Changing a nanobody's interface with a KTSC domain protein

A leucine ends the target chain, offering a branched, oily side chain for a binder to fit around. The target is a KTSC domain-containing protein from Pseudomonadota, and the binder is a nanobody. All structures and binding outcomes here come from computation, not measurement.

Target sequence: MEMNYVDSKSVDQIGYDEETSECHVIFKKSGHYVYSEVIPDVWEQFQNADSKGIFVNEEFKKKAYPCRKL

Starting nanobody: DVQLVESGGGLVQPGGSLRLSCAASGFASGIEIMGWFRQAPGKEREFIGSILVRSGTTFYAVSEKGRFTISRDNSKNTLYLQMNSLRPEDTAVYYCAADVMRRGPATNYWGQGTLVTVSS

Computed backbone of the complex, before any changes:
Amino acid sequence: MEMNYVDSKSVDQIGYDEETSECHVIFKKSGHYVYSEVIPDVWEQFQNADSKGIFVNEEFKKKAYPCRKL
Amino acid sequence: DVQLVESGGGLVQPGGSLRLSCAASGFASGIEIMGWFRQAPGKEREFIGSILVRSGTTFYAVSEKGRFTISRDNSKNTLYLQMNSLRPEDTAVYYCAADVMRRGPATNYWGQGTLVTVSS
């Protein structure tokens, strides 16, 4: 699994584990979040989102993706 | 239940090093992610880094890159934070945290914290 640094005020790094369909989001202050059941199409949309923070709120949080967090 | 106990905090001079430990007890086999946070007086709690228990993969906040190293001893269920080149700005209470395997909203366990003071 490979993490990518992003230019965002709240998000530091994002990554995707295609074997487990898990999306990793490291926030600059809030910590490490792992969202499950993320299909590759949604991951591609996330990578291309203008605002990673808004995408997390609108897609992962509002749609209640299964989540583990630190 | 999981219990986390931090140790190793104390007073250190600028430029010094310190290793913090976090011993996990109870149902530690359910821990998926462990990590370190800190909170300086009057500031918000700040993420330092994490480790995935199964793979040993470590992640670090970009602000802490290069000075801090996270490691874990699986045989002792102990998480470590090695801190080098310490500065007065690193003065804070350092917390160990763990996430137990859950579906849906995550549930975290936190230690009581260990104080690190870096004074000139």
């Amino acid at each position: 699994m490979e993490m990518n640094y992003v230019d965002s005020k709240s998000v530091d790094q994002i990554g995707y584990d295609e074997e487990t369909s898990e999306c990793h989001v490291i926030f600059k202050k809030s910590g490490h979040y792992v969202y499950s059941e993320v299909i590759p199409d949604v991951w591609e949309q996330f990578q291309n989102a203008d605002s990673k923070g808004i995408f997390v709120n609108e897609e992962f949080k509002k749609k209640a993706y299964p989540c583990r967090k630190l | 239940d999981v219990q986390l106990v931090e140790s190793g905090g104390g007073l250190v001079q600028p430029g010094g090093s310190l290793r913090l430990s976090c011993a996990a007890s109870g149902f530690a086999s359910g821990i998926e992610i462990m990590g370190w946070f800190r909170q300086a007086p009057g500031k918000e709690r700040e993420f330092i880094g994490s480790i995935l228990v199964r793979s040993g993969t470590t992640f670090y906040a970009v602000s802490e890159k290069g000075r801090f190293t996270i490691s874990r001893d699986n045989s002792k269920n102990t998480l470590y934070l090695q801190m080098n080149s310490l500065r007065p700005e690193d003065t804070a209470v350092y917390y160990c945290a763990a996430d137990v395997m859950r579906r849906g909203p995550a549930t975290n366990y936190w230690g009581q914290g260990t104080l690190v003071t870096v004074s000139s």

Numbering is sequential along each chain, rather than by an antibody scheme. Every change is in the binder, and each mutant is compared with the reference, the best design so far, initially the starting nanobody.

E32D with S50H is predicted to impair binding severely. In the reference, binder Glu32 in CDR1 forms a salt bridge with target Arg68, and binder Ser50 in CDR2 hydrogen-bonds to target His32. The mutant has no reliable pose. Aspartate may fall short, or histidine may crowd its partner, but the effects cannot be separated.

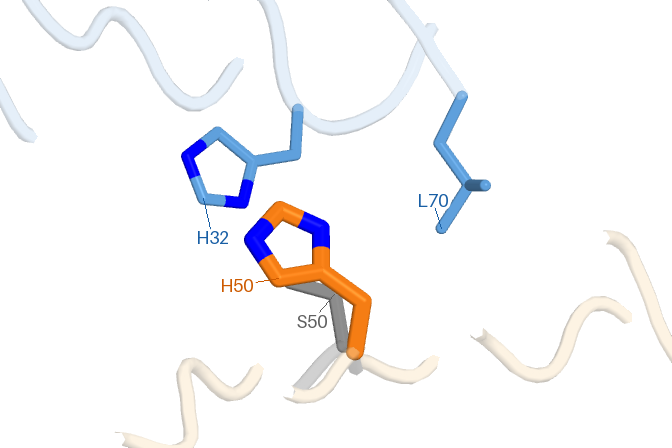
S50H overlaid on the reference pose, with the old side chain gray, the new one orange, and target His32 and Leu70 blue. Only one of the repeated predictions is pictured each time, with dashes for its possible hydrogen bonds; the text follows the consensus of the predictions, so the two can differ.

F59S is expected to be a much weaker binder. Phe59 in CDR2 lies against target Met1, Met3, Ile26 and His32, and with serine the model cannot place the binder confidently. A small polar group probably leaves this largely hydrophobic patch uncovered.

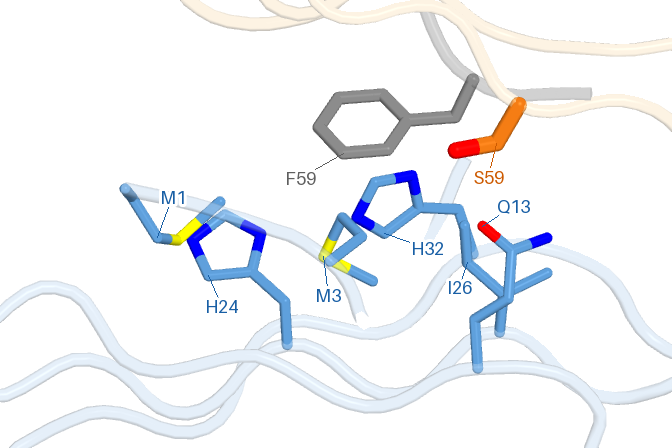
F59S with target Met1, Met3, Gln13, His24, Ile26 and His32.

Pairing D99L with T107Y in CDR3 is computed to be highly unfavorable. Binder Asp99 rests against target Lys69 and hydrogen-bonds to its backbone, while binder Thr107 has no consistent contact. No convincing complex emerges, and either change could be responsible.

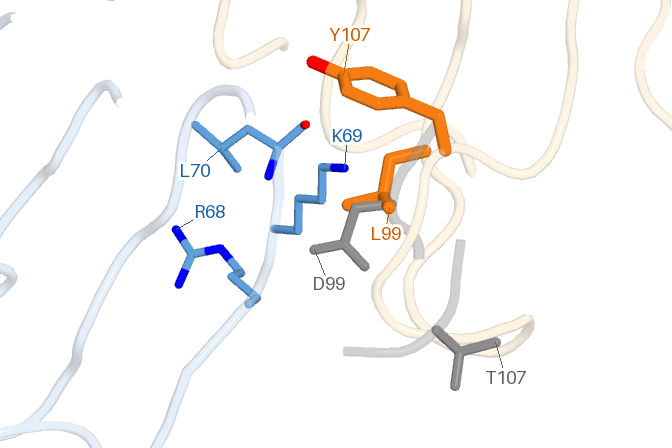
D99L and T107Y with target Arg68, Lys69 and Leu70.

With I33Y, the nanobody is far less likely to bind, by the model. Ile33 in CDR1 touches target Leu70, whereas the mutant's placement is uncertain. The long aromatic side chain may not fit where a compact, branched one does.

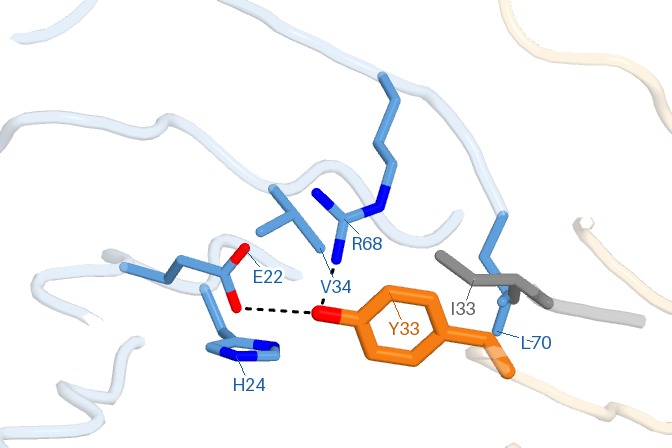
I33Y with target Glu22, His24, Val34, Arg68 and Leu70.

L52I plus A106S leaves predicted binding about the same and is not kept. In CDR2, isoleucine meets target His24 just as leucine does. In CDR3, Ala106 touches target Arg68 and Lys69, while serine retains only Arg68. Elsewhere, binder Phe59 gains target His24 and binder Phe37 loses target Gly31.

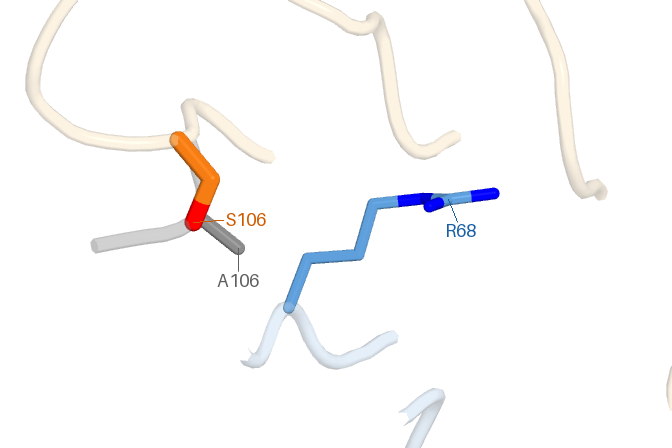
A106S beside target Arg68, with the reference overlaid on the mutant's pose.

N108V is inferior by the score. Asn108 in CDR3 sits against target Leu70, and valine yields no dependable pose. Despite that oily neighbor, the position may need asparagine's shape or polar amide.

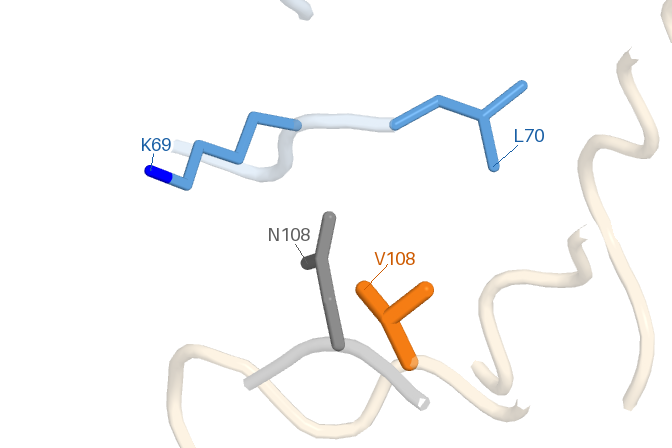
N108V with target Lys69 and Leu70.

Together, L52T and D99W are predicted to impair binding greatly. The reference has binder Leu52 against target His24 and binder Asp99 bonded to the backbone of target Lys69; the mutant cannot be placed with confidence. Tryptophan's bulk is a plausible cause, though threonine may contribute.

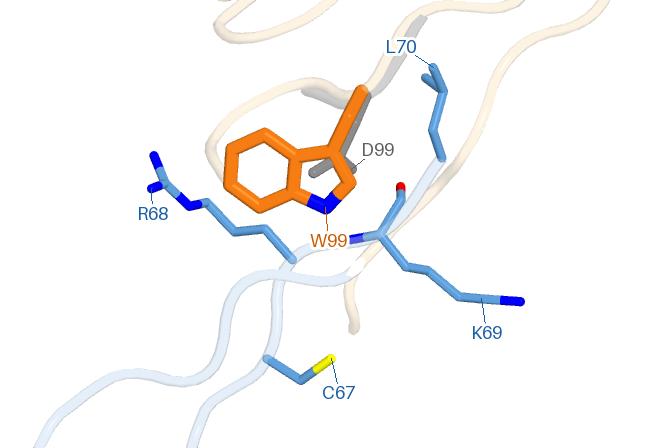
D99W overlaid on the reference pose, with target Cys67, Arg68, Lys69 and Leu70.

G35V is computed to be strongly unfavorable. Gly35 in CDR1 only grazes target Leu70, yet valine leaves no trustworthy pose. Having no side chain may be what makes room for the target's leucine.

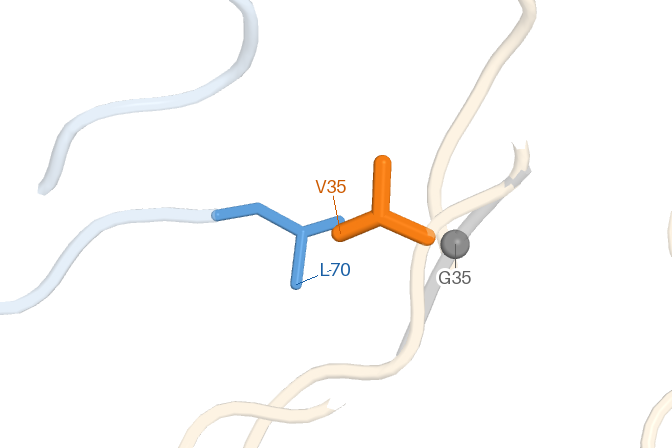
G35V overlaid on the reference pose, with target Leu70.

A106V is about as likely to bind as the reference, by the model. Alanine touches target Arg68 and Lys69, and valine keeps only Lys69. The extra carbons bring no evident benefit, so alanine stays.

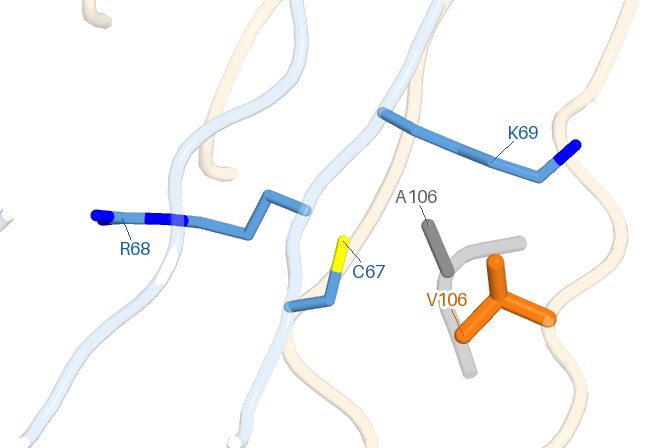
A106V with target Cys67, Arg68 and Lys69.

A106Y is computed to be roughly neutral and is set aside. Tyrosine keeps target Arg68 but not Lys69, and binder Val62 loses its backbone hydrogen bond to target Asp12. Tolerance of such different sizes suggests that position 106 has space around it.

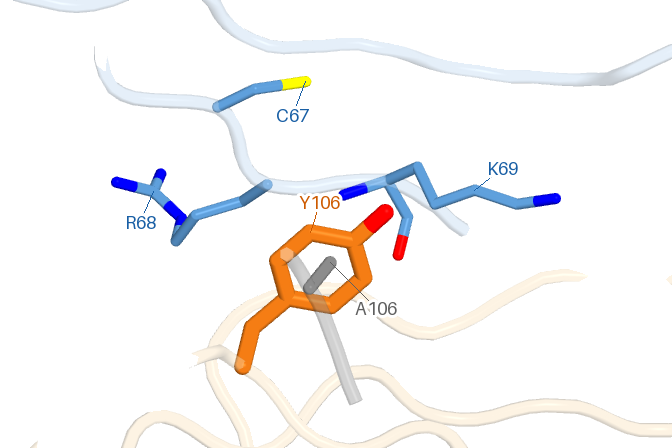
A106Y with target Cys67, Arg68 and Lys69.

L52V with S55N is predicted to improve binding, and this mutant becomes the reference. Where binder Leu52 presses on target His24, valine only brushes Met1, His24 and His32. Binder Ser55 has no stable contact, and asparagine lightly touches target Met1 and Asp17.

The gain may come from their CDR2 neighbors: Arg54 now forms salt bridges with target Asp17 and Glu19, and Thr57 meets target Met1, although binder Phe37 loses target Gly31. The loop seems to settle with its positive charge toward an acidic patch, but neither change can take the credit alone.

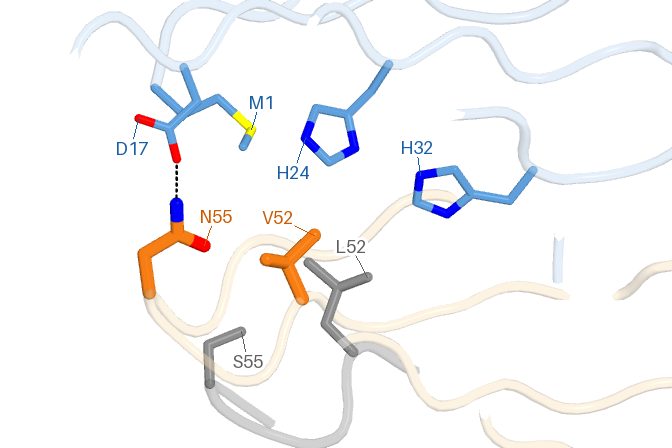
L52V and S55N with target Met1, Asp17, His24 and His32.

Combining G35D and N108P is expected to give a far weaker binder. In this reference, binder Gly35 skims target Leu70, and binder Asn108 hydrogen-bonds to the backbone of target Lys69. The mutant has no credible pose. Aspartate may force charge against the leucine, while proline cannot donate that hydrogen bond.

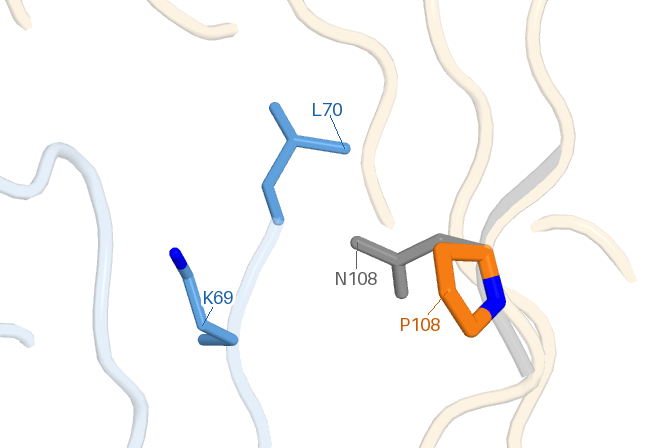
N108P overlaid on the reference pose, with target Lys69 and Leu70.

T58I is about level by the score and is not adopted. Thr58 in CDR2 makes glancing contact with target Met3 and Gln13, and isoleucine with Met3 alone. Binder Tyr60 also loses its backbone hydrogen bond to target Gln13, at no apparent net cost.

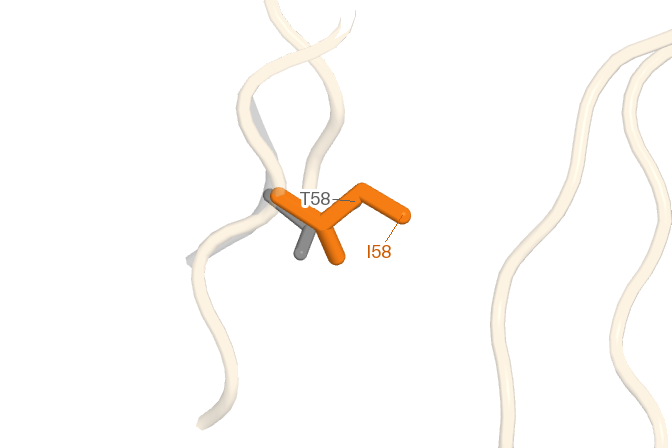
T58I, with no target residue close enough to draw.

T57I with D99L is computed to be favorable, and both changes carry forward. Like threonine, binder Ile57 lies against target Met1 and Met3, and its oilier side chain may suit them better. Binder Asp99, which in this reference touches target Arg68 and forms a salt bridge with it, gives way to a leucine against Arg68 and Lys69, perhaps using their hydrocarbon portions. Binder Lys65 also gains target Tyr5.

Neither change is tested alone. Still, leucine is acceptable at 99 here, so the earlier D99L result may reflect T107Y or the different background.

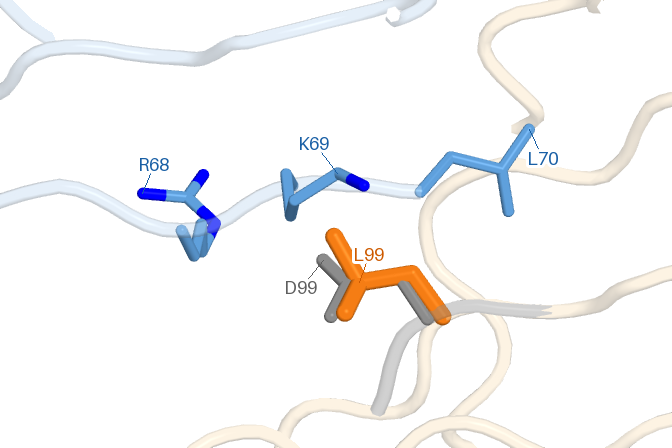
D99L with target Arg68, Lys69 and Leu70.

S50G makes binding much less likely, by the model. Glycine removes the hydroxyl that bonds to target His32, and no reliable pose remains. That bond probably matters, though added backbone flexibility could also hurt.

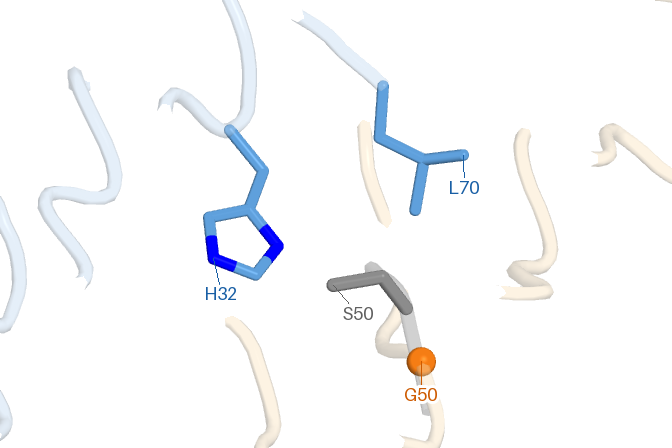
S50G with target His32 and Leu70.

P105I is expected to be a stronger binder and becomes the reference. Neither side chain at this CDR3 position contacts the target consistently. Binder Leu99 gains target Leu70, binder Glu32 is no longer near the like-charged target Glu22, and binder Ala106 loses target Arg68. Direct contacts do not explain the result; replacing rigid proline may let the loop settle differently.

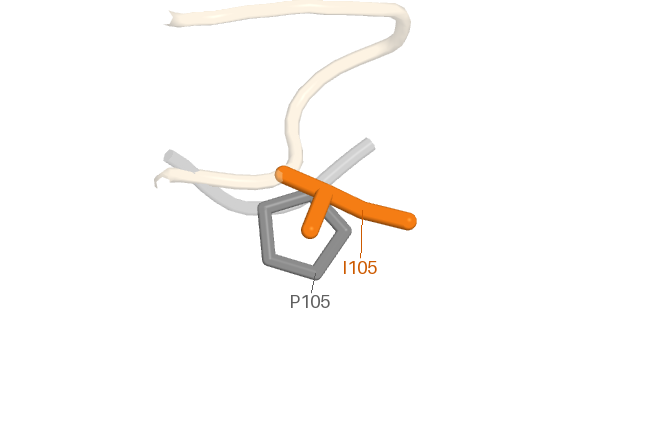
P105I, with no target residue near enough to show.

S50I with F59D is far inferior by the score. Binder Ser50 bonds to target His32, and binder Phe59 spans target Met1, Met3, Gln13, His24, Ile26 and His32. The mutant's placement is unresolved. Both the missing hydroxyl and the swap of a ring for a charge probably hurt, in keeping with the single changes at these positions.

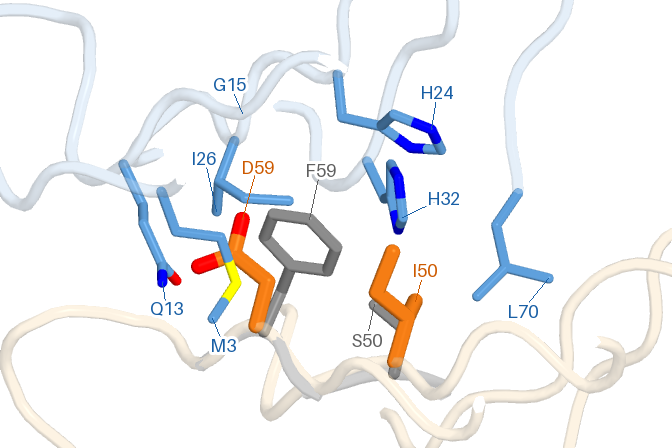
F59D and S50I overlaid on the reference pose, with target Met3, Gln13, Gly15, His24, Ile26, His32 and Leu70.

A98T is predicted to make little difference, and the reference stands. Both alanine and threonine at this CDR3 position scarcely reach target Leu70. Neighboring binder Ala97 loses its contact with that leucine, without an evident penalty.

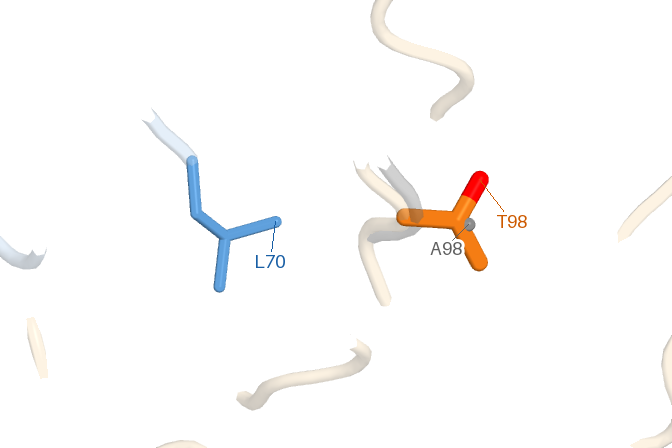
A98T with target Leu70.

The best design overall is the P105I mutant, which also carries L52V, S55N, T57I and D99L. It is predicted to bind far better than the start, with moderate confidence in its modelled interface.

Final nanobody: DVQLVESGGGLVQPGGSLRLSCAASGFASGIEIMGWFRQAPGKEREFIGSIVVRNGITFYAVSEKGRFTISRDNSKNTLYLQMNSLRPEDTAVYYCAALVMRRGIATNYWGQGTLVTVSS

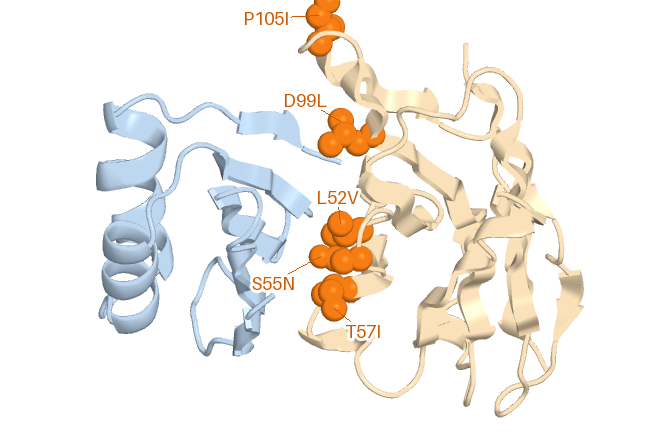
The final complex, with the target pale blue, the binder pale orange, and side chains that differ from the start as orange spheres.

Over this target's strands, the predictions favor a broad hydrophobic ring at binder position 59 and a small hydrogen-bonding serine at 50 facing target His32. Framework Phe47 adds packing there, though it is never varied. The favored CDR2, containing Val52 and Asn55, puts Ile57 on the target's methionines and Arg54 by target Asp17 and Glu19.

Around the target's tail, from Arg68 to Leu70, the predictions favor a binder with compact Ile33, glycine at 35 and polar Asn108, with Glu32 supplying a salt bridge. Leucine at binder position 99 fits alongside Ile57, and isoleucine is preferred to proline at 105. Binder positions 58, 98 and 106 tolerate the changes tried but gain nothing. The changes to avoid are adding bulk at 33 or 35, replacing the amide at 108, and removing the hydroxyl at 50 or the ring at 59.